# A minibinder against a pentapeptide repeat-containing protein

The binder covers a mixed surface on its target, a pentapeptide repeat-containing protein: a helix with aromatic side chains, short pieces of strand and neighbouring loops.

Target sequence: MNSILPINRPLADPSDLNALAFENVDIILYELFAAASRQGQGLIQGRAFTGCRFQGPAIILASSGVTFTDTNFGDSRGGIKNLLMRPLGDKAVGTIPMRDCQFIGCEFYGVGFTGPDEFLDQVSTLTNTPKA

Starting binder, 86 residues: PSKAERLLDEFLEYFGVNPEKESEIKLLNILHSFVFYAQVEKGFSADEIISALEKKFGKDSKIFKQVKSFFERMKDYFIEFIKYLN

In silico complex, binder last:
Amino acid sequence: MNSILPINRPLADPSDLNALAFENVDIILYELFAAASRQGQGLIQGRAFTGCRFQGPAIILASSGVTFTDTNFGDSRGGIKNLLMRPLGDKAVGTIPMRDCQFIGCEFYGVGFTGPDEFLDQVSTLTNTPKA
Amino acid sequence: PSKAERLLDEFLEYFGVNPEKESEIKLLNILHSFVFYAQVEKGFSADEIISALEKKFGKDSKIFKQVKSFFERMKDYFIEFIKYLN
């Protein structure tokens, strides 16, 4: 059992969920959103995540300025399209909205994604095979 | 149909979801989002939401059991959102 994930490279819990930058921590998405909500914010904005792992279940609305570099979207169970949602309208109700957030070297577990058609088209061209 | 049942159908239609055609993981993600939406944004009770899901998917279905389990775990977080979004 040498690949029981966090045991071989455990990450720390974040000390401040309202920080602007996060490095090598595990984050539960709804806890992150709740912390922003306590600050009176209806979205997660202006955050940089490097080497972080995100736990769902949740759907991220990737608004403007959301970028992914070297990021593993997790087990798609047959394709990245299984993680993407295309709303018929311009509102993505029931989601965790994000704007101006950068994800570098991150991993997602149990997380779906929605956003503008441009974003969804770009992400859909990625392979469904996790890098690591 | 109840108001929560209509909301569920409208929510699935809004995302262009046919429950019989979608992958399990995509349907689960949509339904996880629905329970947040229904409780936090539309103010439905947990009983109303669970009843709508049960009627749509059946009480013995894997989808219903998984979404109910998620909702039971997360409803305290959802109540917290209501306090801070208002």
């Amino acid at each position: 059992m040498n690949s029981i994930l966090p045991i071989n490279r455990p990450l720390a819990d974040p000390s401040d969920l309202n920080a602007l930058a996060f490095e090598n921590v595990d984050i539960i998405l709804y806890e992150l959103f709740a912390a922003a909500s306590r600050q009176g914010q209806g979205l997660i904005q202006g955050r940089a995540f490097t080497g972080c792992r995100f736990q769902g279940p949740a759907i991220i609305l990737a608004s403007s300025g959301v970028t992914f570099t070297d990021t593993n979207f997790g087990d798609s169970r047959g394709g990245i399209k299984n993680l993407l949602m295309r709303p018929l309208g311009d509102k993505a109700v029931g989601t965790i909205p994000m704007r101006d957030c950068q994800f570098i070297g991150c991993e997602f577990y149990g997380v779906g994604f929605t956003g503008p058609d441009e974003f969804l088209d770009q992400v859909s061209t990625l392979t469904n095979t996790p890098k690591a | 149909p109840s108001k929560a049942e209509r909301l569920l159908d409208e929510f699935l239609e809004y995302f262009g979801v046919n429950p019989e055609k979608e992958s399990e993981i995509k349907l689960l993600n949509i339904l996880h989002s629905f329970v947040f939406y229904a409780q936090v944004e539309k103010g439905f009770s947990a009983d109303e939401i669970i009843s709508a899901l049960e009627k749509k998917f059946g009480k013995d279905s894997k989808i219903f059991k998984q979404v109910k389990s998620f909702f039971e775990r997360m409803k305290d977080y959802f109540i917290e959102f209501i306090k801070y979004l208002n």

All structures and binding outcomes here come from computation, not measurement. Each trial makes a substitution in the parent sequence, meaning the best design so far.

## Helix 2 and the middle of the site

What is the expected affinity change for S33N? A decrease. Neither the starting design nor this variant is placed reliably on the target, so contacts cannot explain the loss.

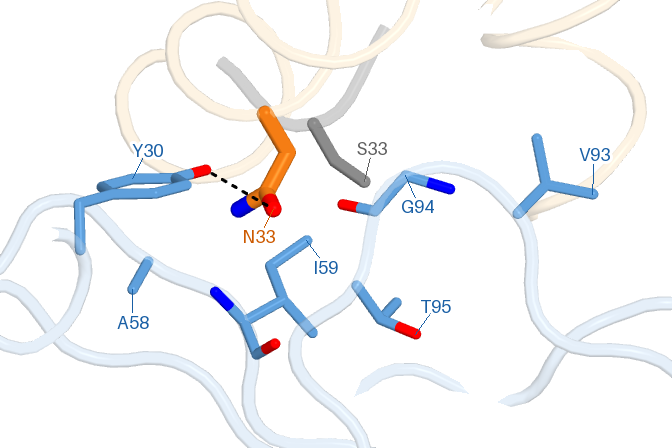
S33N near target A58, I59 and G94, with the old side chain gray, the new one orange and target residues blue. Only one of the repeated predictions is pictured each time, with dashes for its possible hydrogen bonds; the text counts only contacts that most of the models share.

Is K26R predicted to bind better than the parent sequence, worse, or the same? About the same. The positive charge is preserved and the binding position stays uncertain, so K26 is kept.

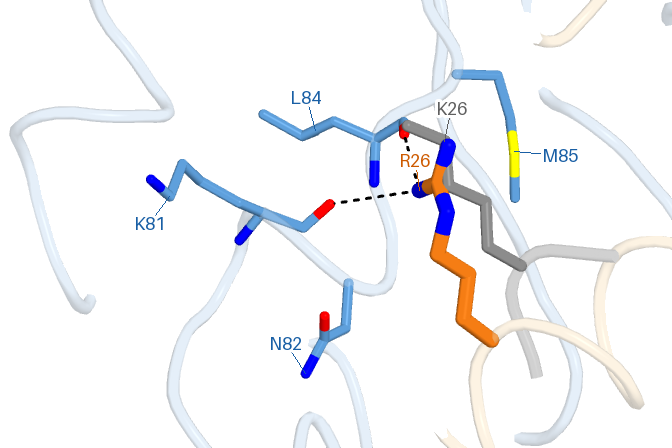
K26R with target K81, N82, L84 and M85.

True or false: H32A is predicted to outperform the parent sequence? True, by a wide margin, and it is carried forward. The binder now takes a defined position, with A32 against target P57. Histidine is probably too bulky or polar for a spot where a methyl group fits beside the proline ring.

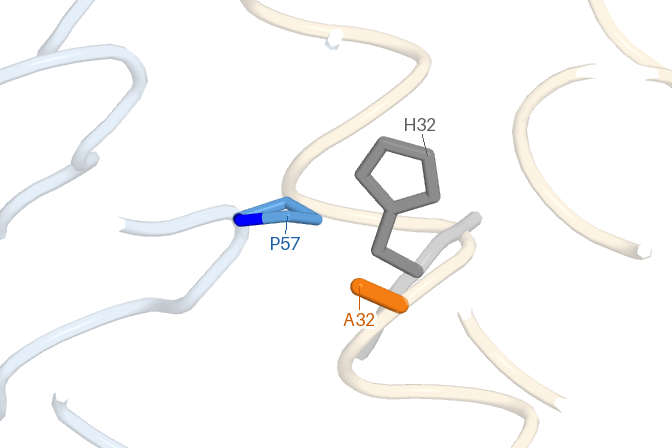
H32A beside target P57.

Is F36M a predicted improvement? No, a step backward. Binder F36 lies against target Y30, F33 and G94, while methionine misses F33. Contacts appear elsewhere, but binder Y14 loses a hydrogen bond to the backbone of target G89. A ring seems better matched to this aromatic patch.

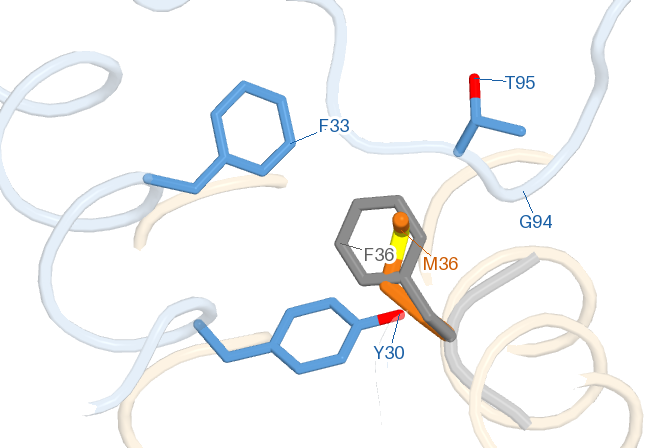
F36M with target Y30, F33 and G94.

Is the modelled effect of L28R on affinity positive, negative or null? Strongly negative. Leucine rests on target M1 and P57, whereas arginine only grazes target S3. The binder shifts, losing hydrogen bonds from its Y14 and N29 to the target backbone. A long, charged side chain appears ill suited to this nonpolar contact.

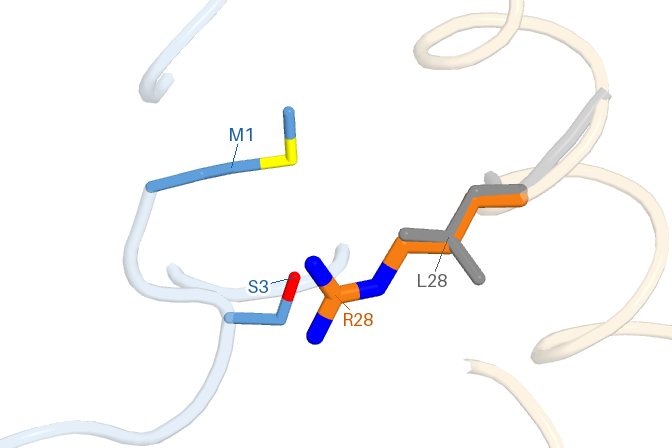
L28R with target M1 and S3, the old binder overlaid on the new pose.

How is affinity expected to change with N29H? It falls sharply. Binder N29 hydrogen-bonds to the backbone of target A58 and touches target V111, but the histidine variant has no dependable placement. The larger ring presumably cannot reproduce the amide's fit.

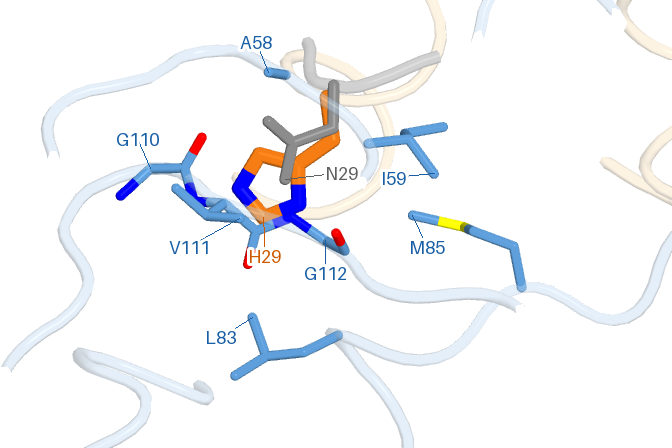
N29H with target A58, I59 and V111.

Does F36I come out better, worse or the same in predicted binding? Worse. Isoleucine keeps target Y30 but reaches neither F33 nor G94, and binder F78 also loses target Y30. Despite gains elsewhere, a short branched chain seems a poor replacement for a broad ring.

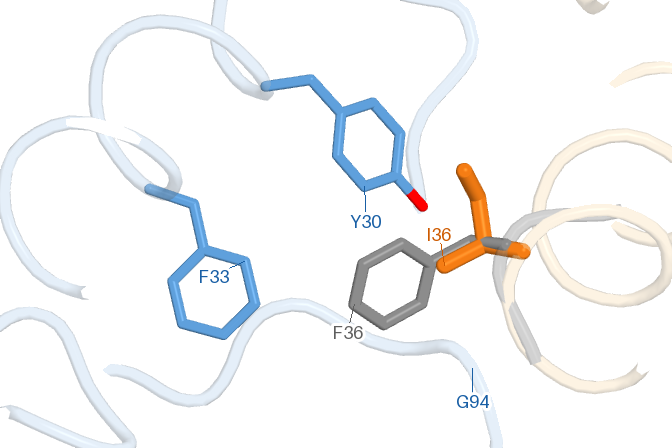
F36I with target Y30, F33 and G94.

True or false: S33Y would beat the parent sequence in modelled binding? False, it falls far behind. Binder S33 sits against target G94 and hydrogen-bonds to its backbone; with tyrosine, the arrangement of the complex becomes uncertain. Together with S33N, this suggests room for only a small side chain.

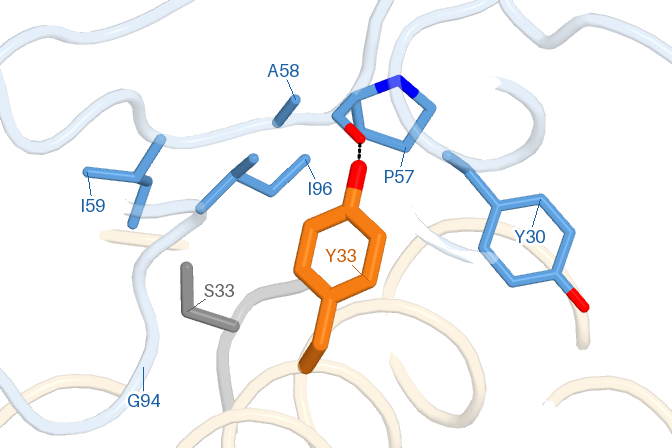
S33Y with target Y30, I59 and G94.

## Helix 4 and the target's aromatic patch

Is F70M expected to improve on the parent sequence? No, it is a setback. Binder F70 spans target Y30 and P57, while methionine retains only P57. The missing contact between aromatic rings is the likely cost.

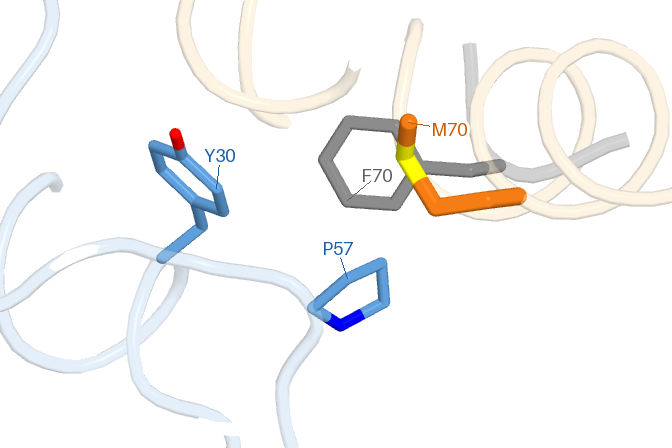
F70M with target Y30 and P57.

Is the computed effect of F70L on affinity positive, negative or null? Negative. Leucine likewise keeps target P57 and loses target Y30, although binder Y77 now meets that tyrosine. Hydrophobicity alone appears insufficient here.

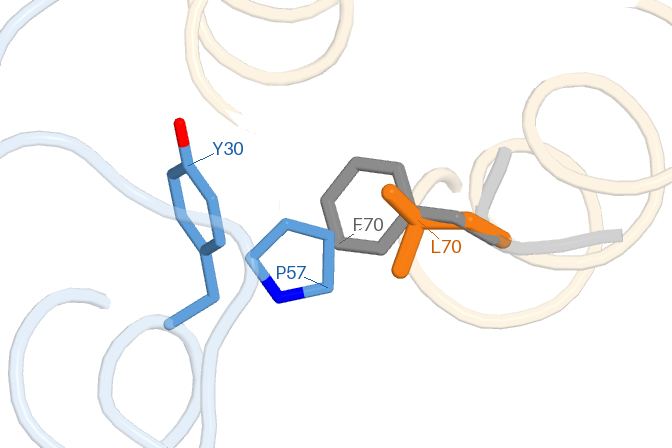
F70L with target Y30 and P57.

What affinity change is predicted for F81E? None to speak of, so F81 stays. Glutamate keeps target F33 and S37 but gives up A34, while binder K26 and Y37 gain contacts. This position apparently does not require a ring.

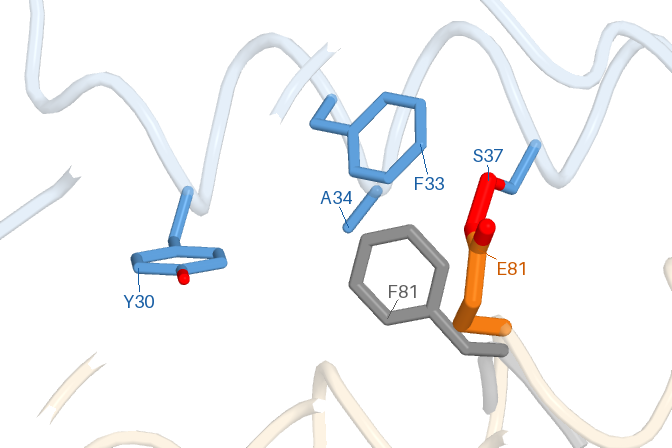
F81E with target F33, A34 and S37.

## The flanks: target loops and target helix

Is F15Y better, worse or the same for predicted binding? Far better, and it joins H32A in the parent sequence. The ring, on binder helix 1, still lies against target M85 and P87, and its new hydroxyl hydrogen-bonds to the backbone of target V93. Binder K26 and Y37 also pick up target N82 and G94, respectively. The gain plausibly comes from adding a polar anchor without sacrificing packing.

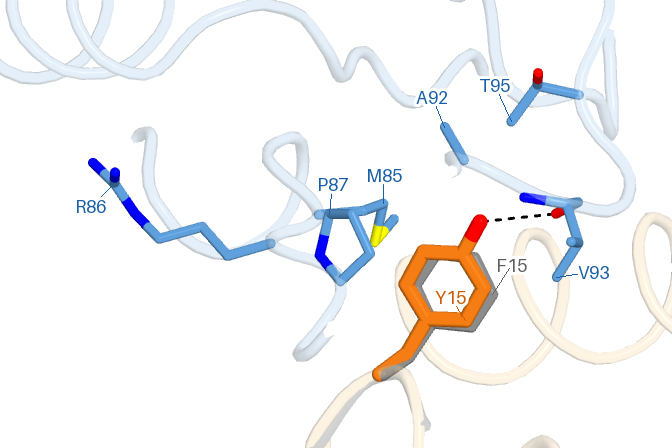
F15Y with target M85, P87 and V93.

True or false: F70Q is expected to bind more tightly than the parent sequence? False, it does much worse. Glutamine holds target P57 but not Y30, and binder N29 slips off that proline. Every replacement tried at position 70 loses target Y30, which supports a need for the ring.

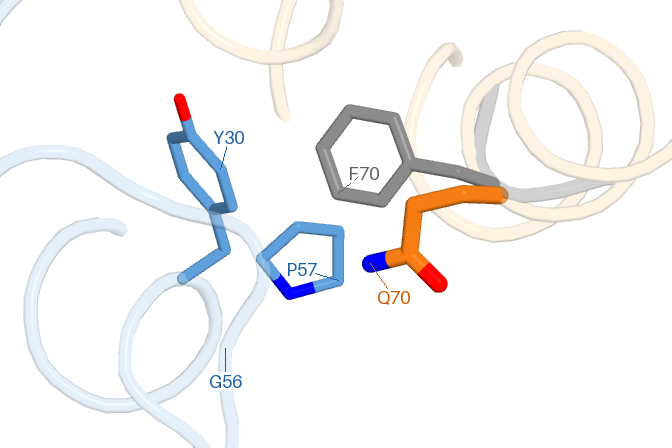
F70Q with target Y30, G56 and P57.

Do the predictions make K26I an improvement? No, a large step backward. Like lysine, isoleucine on helix 2 touches target N82 and M85, but binder S23, I25 and Y37 lose their packing against target N82, L83 and G94, respectively. Branching close to the backbone may disturb how the helix sits.

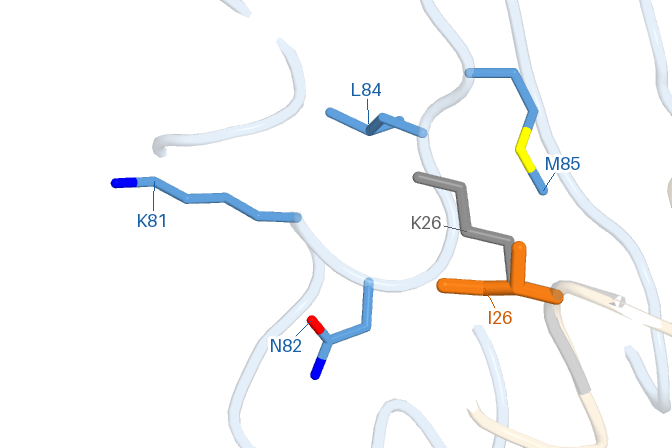
K26I with target N82 and M85.

Does K26L have a positive, negative or null effect on predicted affinity? A negative one. Leucine also keeps target N82 and M85, though binder N29 loses touch with target P57. These contacts explain little; the earlier tie with arginine hints that length or positive charge matters.

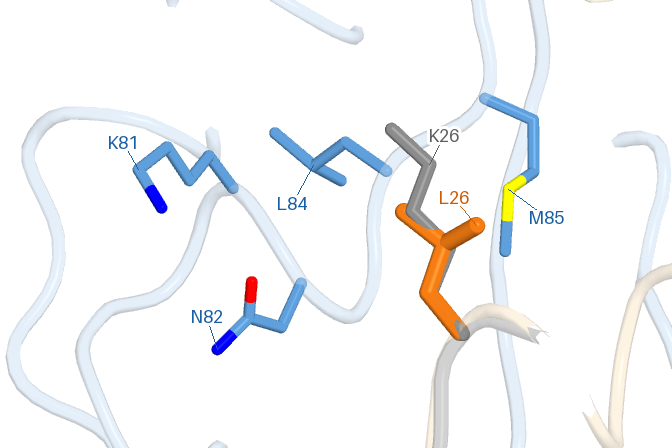
K26L with target N82 and M85.

What is the expected affinity change for F81M? An increase, and the substitution is kept. Methionine on helix 4 retains target F33, A34 and S37 while releasing Y30, which F81 touches in this parent sequence. Elsewhere, binder E24 gains a salt bridge with target R77. A flexible chain may let the binder settle more comfortably, though the link is indirect.

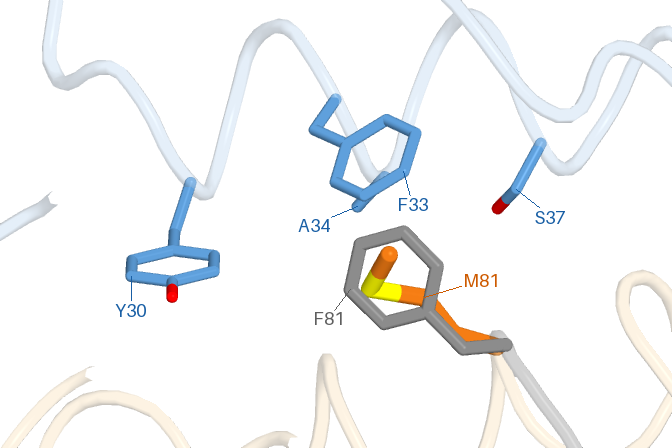
F81M with target Y30, F33, A34 and S37.

Is Y15V modelled to bind better than the parent sequence, worse, or the same? Much worse. Valine touches target M85 but loses P87 and the hydrogen bond to V93. Neighbouring binder Y14 also loses target P87 and its backbone pairing with target L88. Valine seems too short to hold this loop, and it has no hydroxyl to offer.

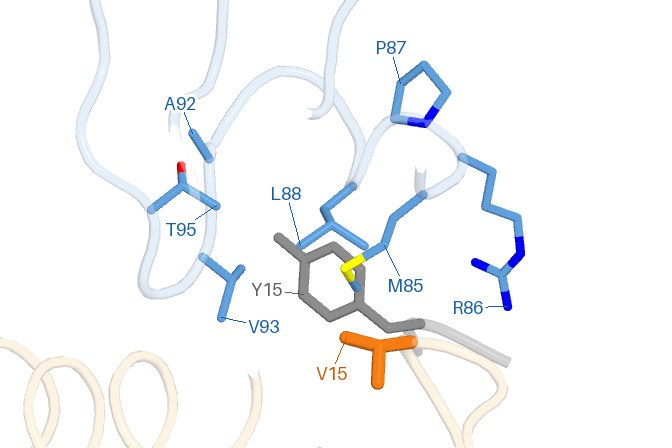
Y15V with target M85, P87, L88 and V93.

## The whole interface

The best design of the series is F15Y+H32A+F81M, predicted to bind far better than the starting design.

Its sequence: PSKAERLLDEFLEYYGVNPEKESEIKLLNILASFVFYAQVEKGFSADEIISALEKKFGKDSKIFKQVKSFFERMKDYFIEMIKYLN

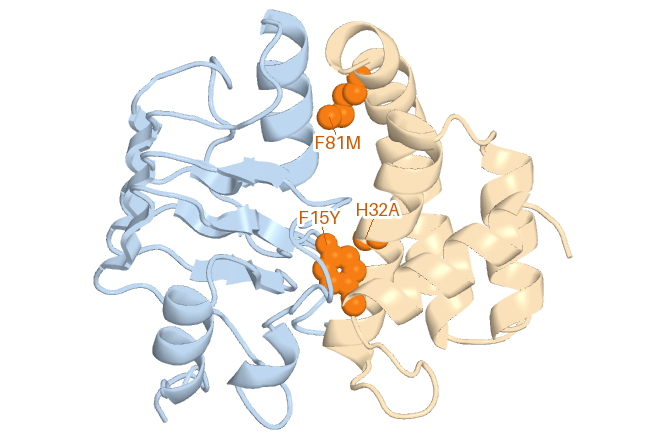
The final complex, with the target pale blue, the binder pale orange and side chains that differ from the start as orange spheres.

The predictions favor a binder whose helix 2 lies close against the target. That means a small A32 and a nonpolar L28 at target P57, with compact, polar N29 and S33 hydrogen-bonding to the backbone of target A58 and G94.

Around this centre, they favor aromatic rings. Binder F36 covers target Y30 and F33, binder F70 bridges target Y30 and P57, and binder Y15 combines packing on target M85 and P87 with a hydrogen bond to the V93 backbone. Binder position 26 appears to prefer a long, positively charged side chain. Position 81 is more tolerant, with methionine the best of those tried.

The substitutions to avoid, by these predictions, are those that add bulk at binder positions 29, 32 or 33, put arginine at 28, place a branched hydrophobic side chain at 26, or remove the ring at 15, 36 or 70.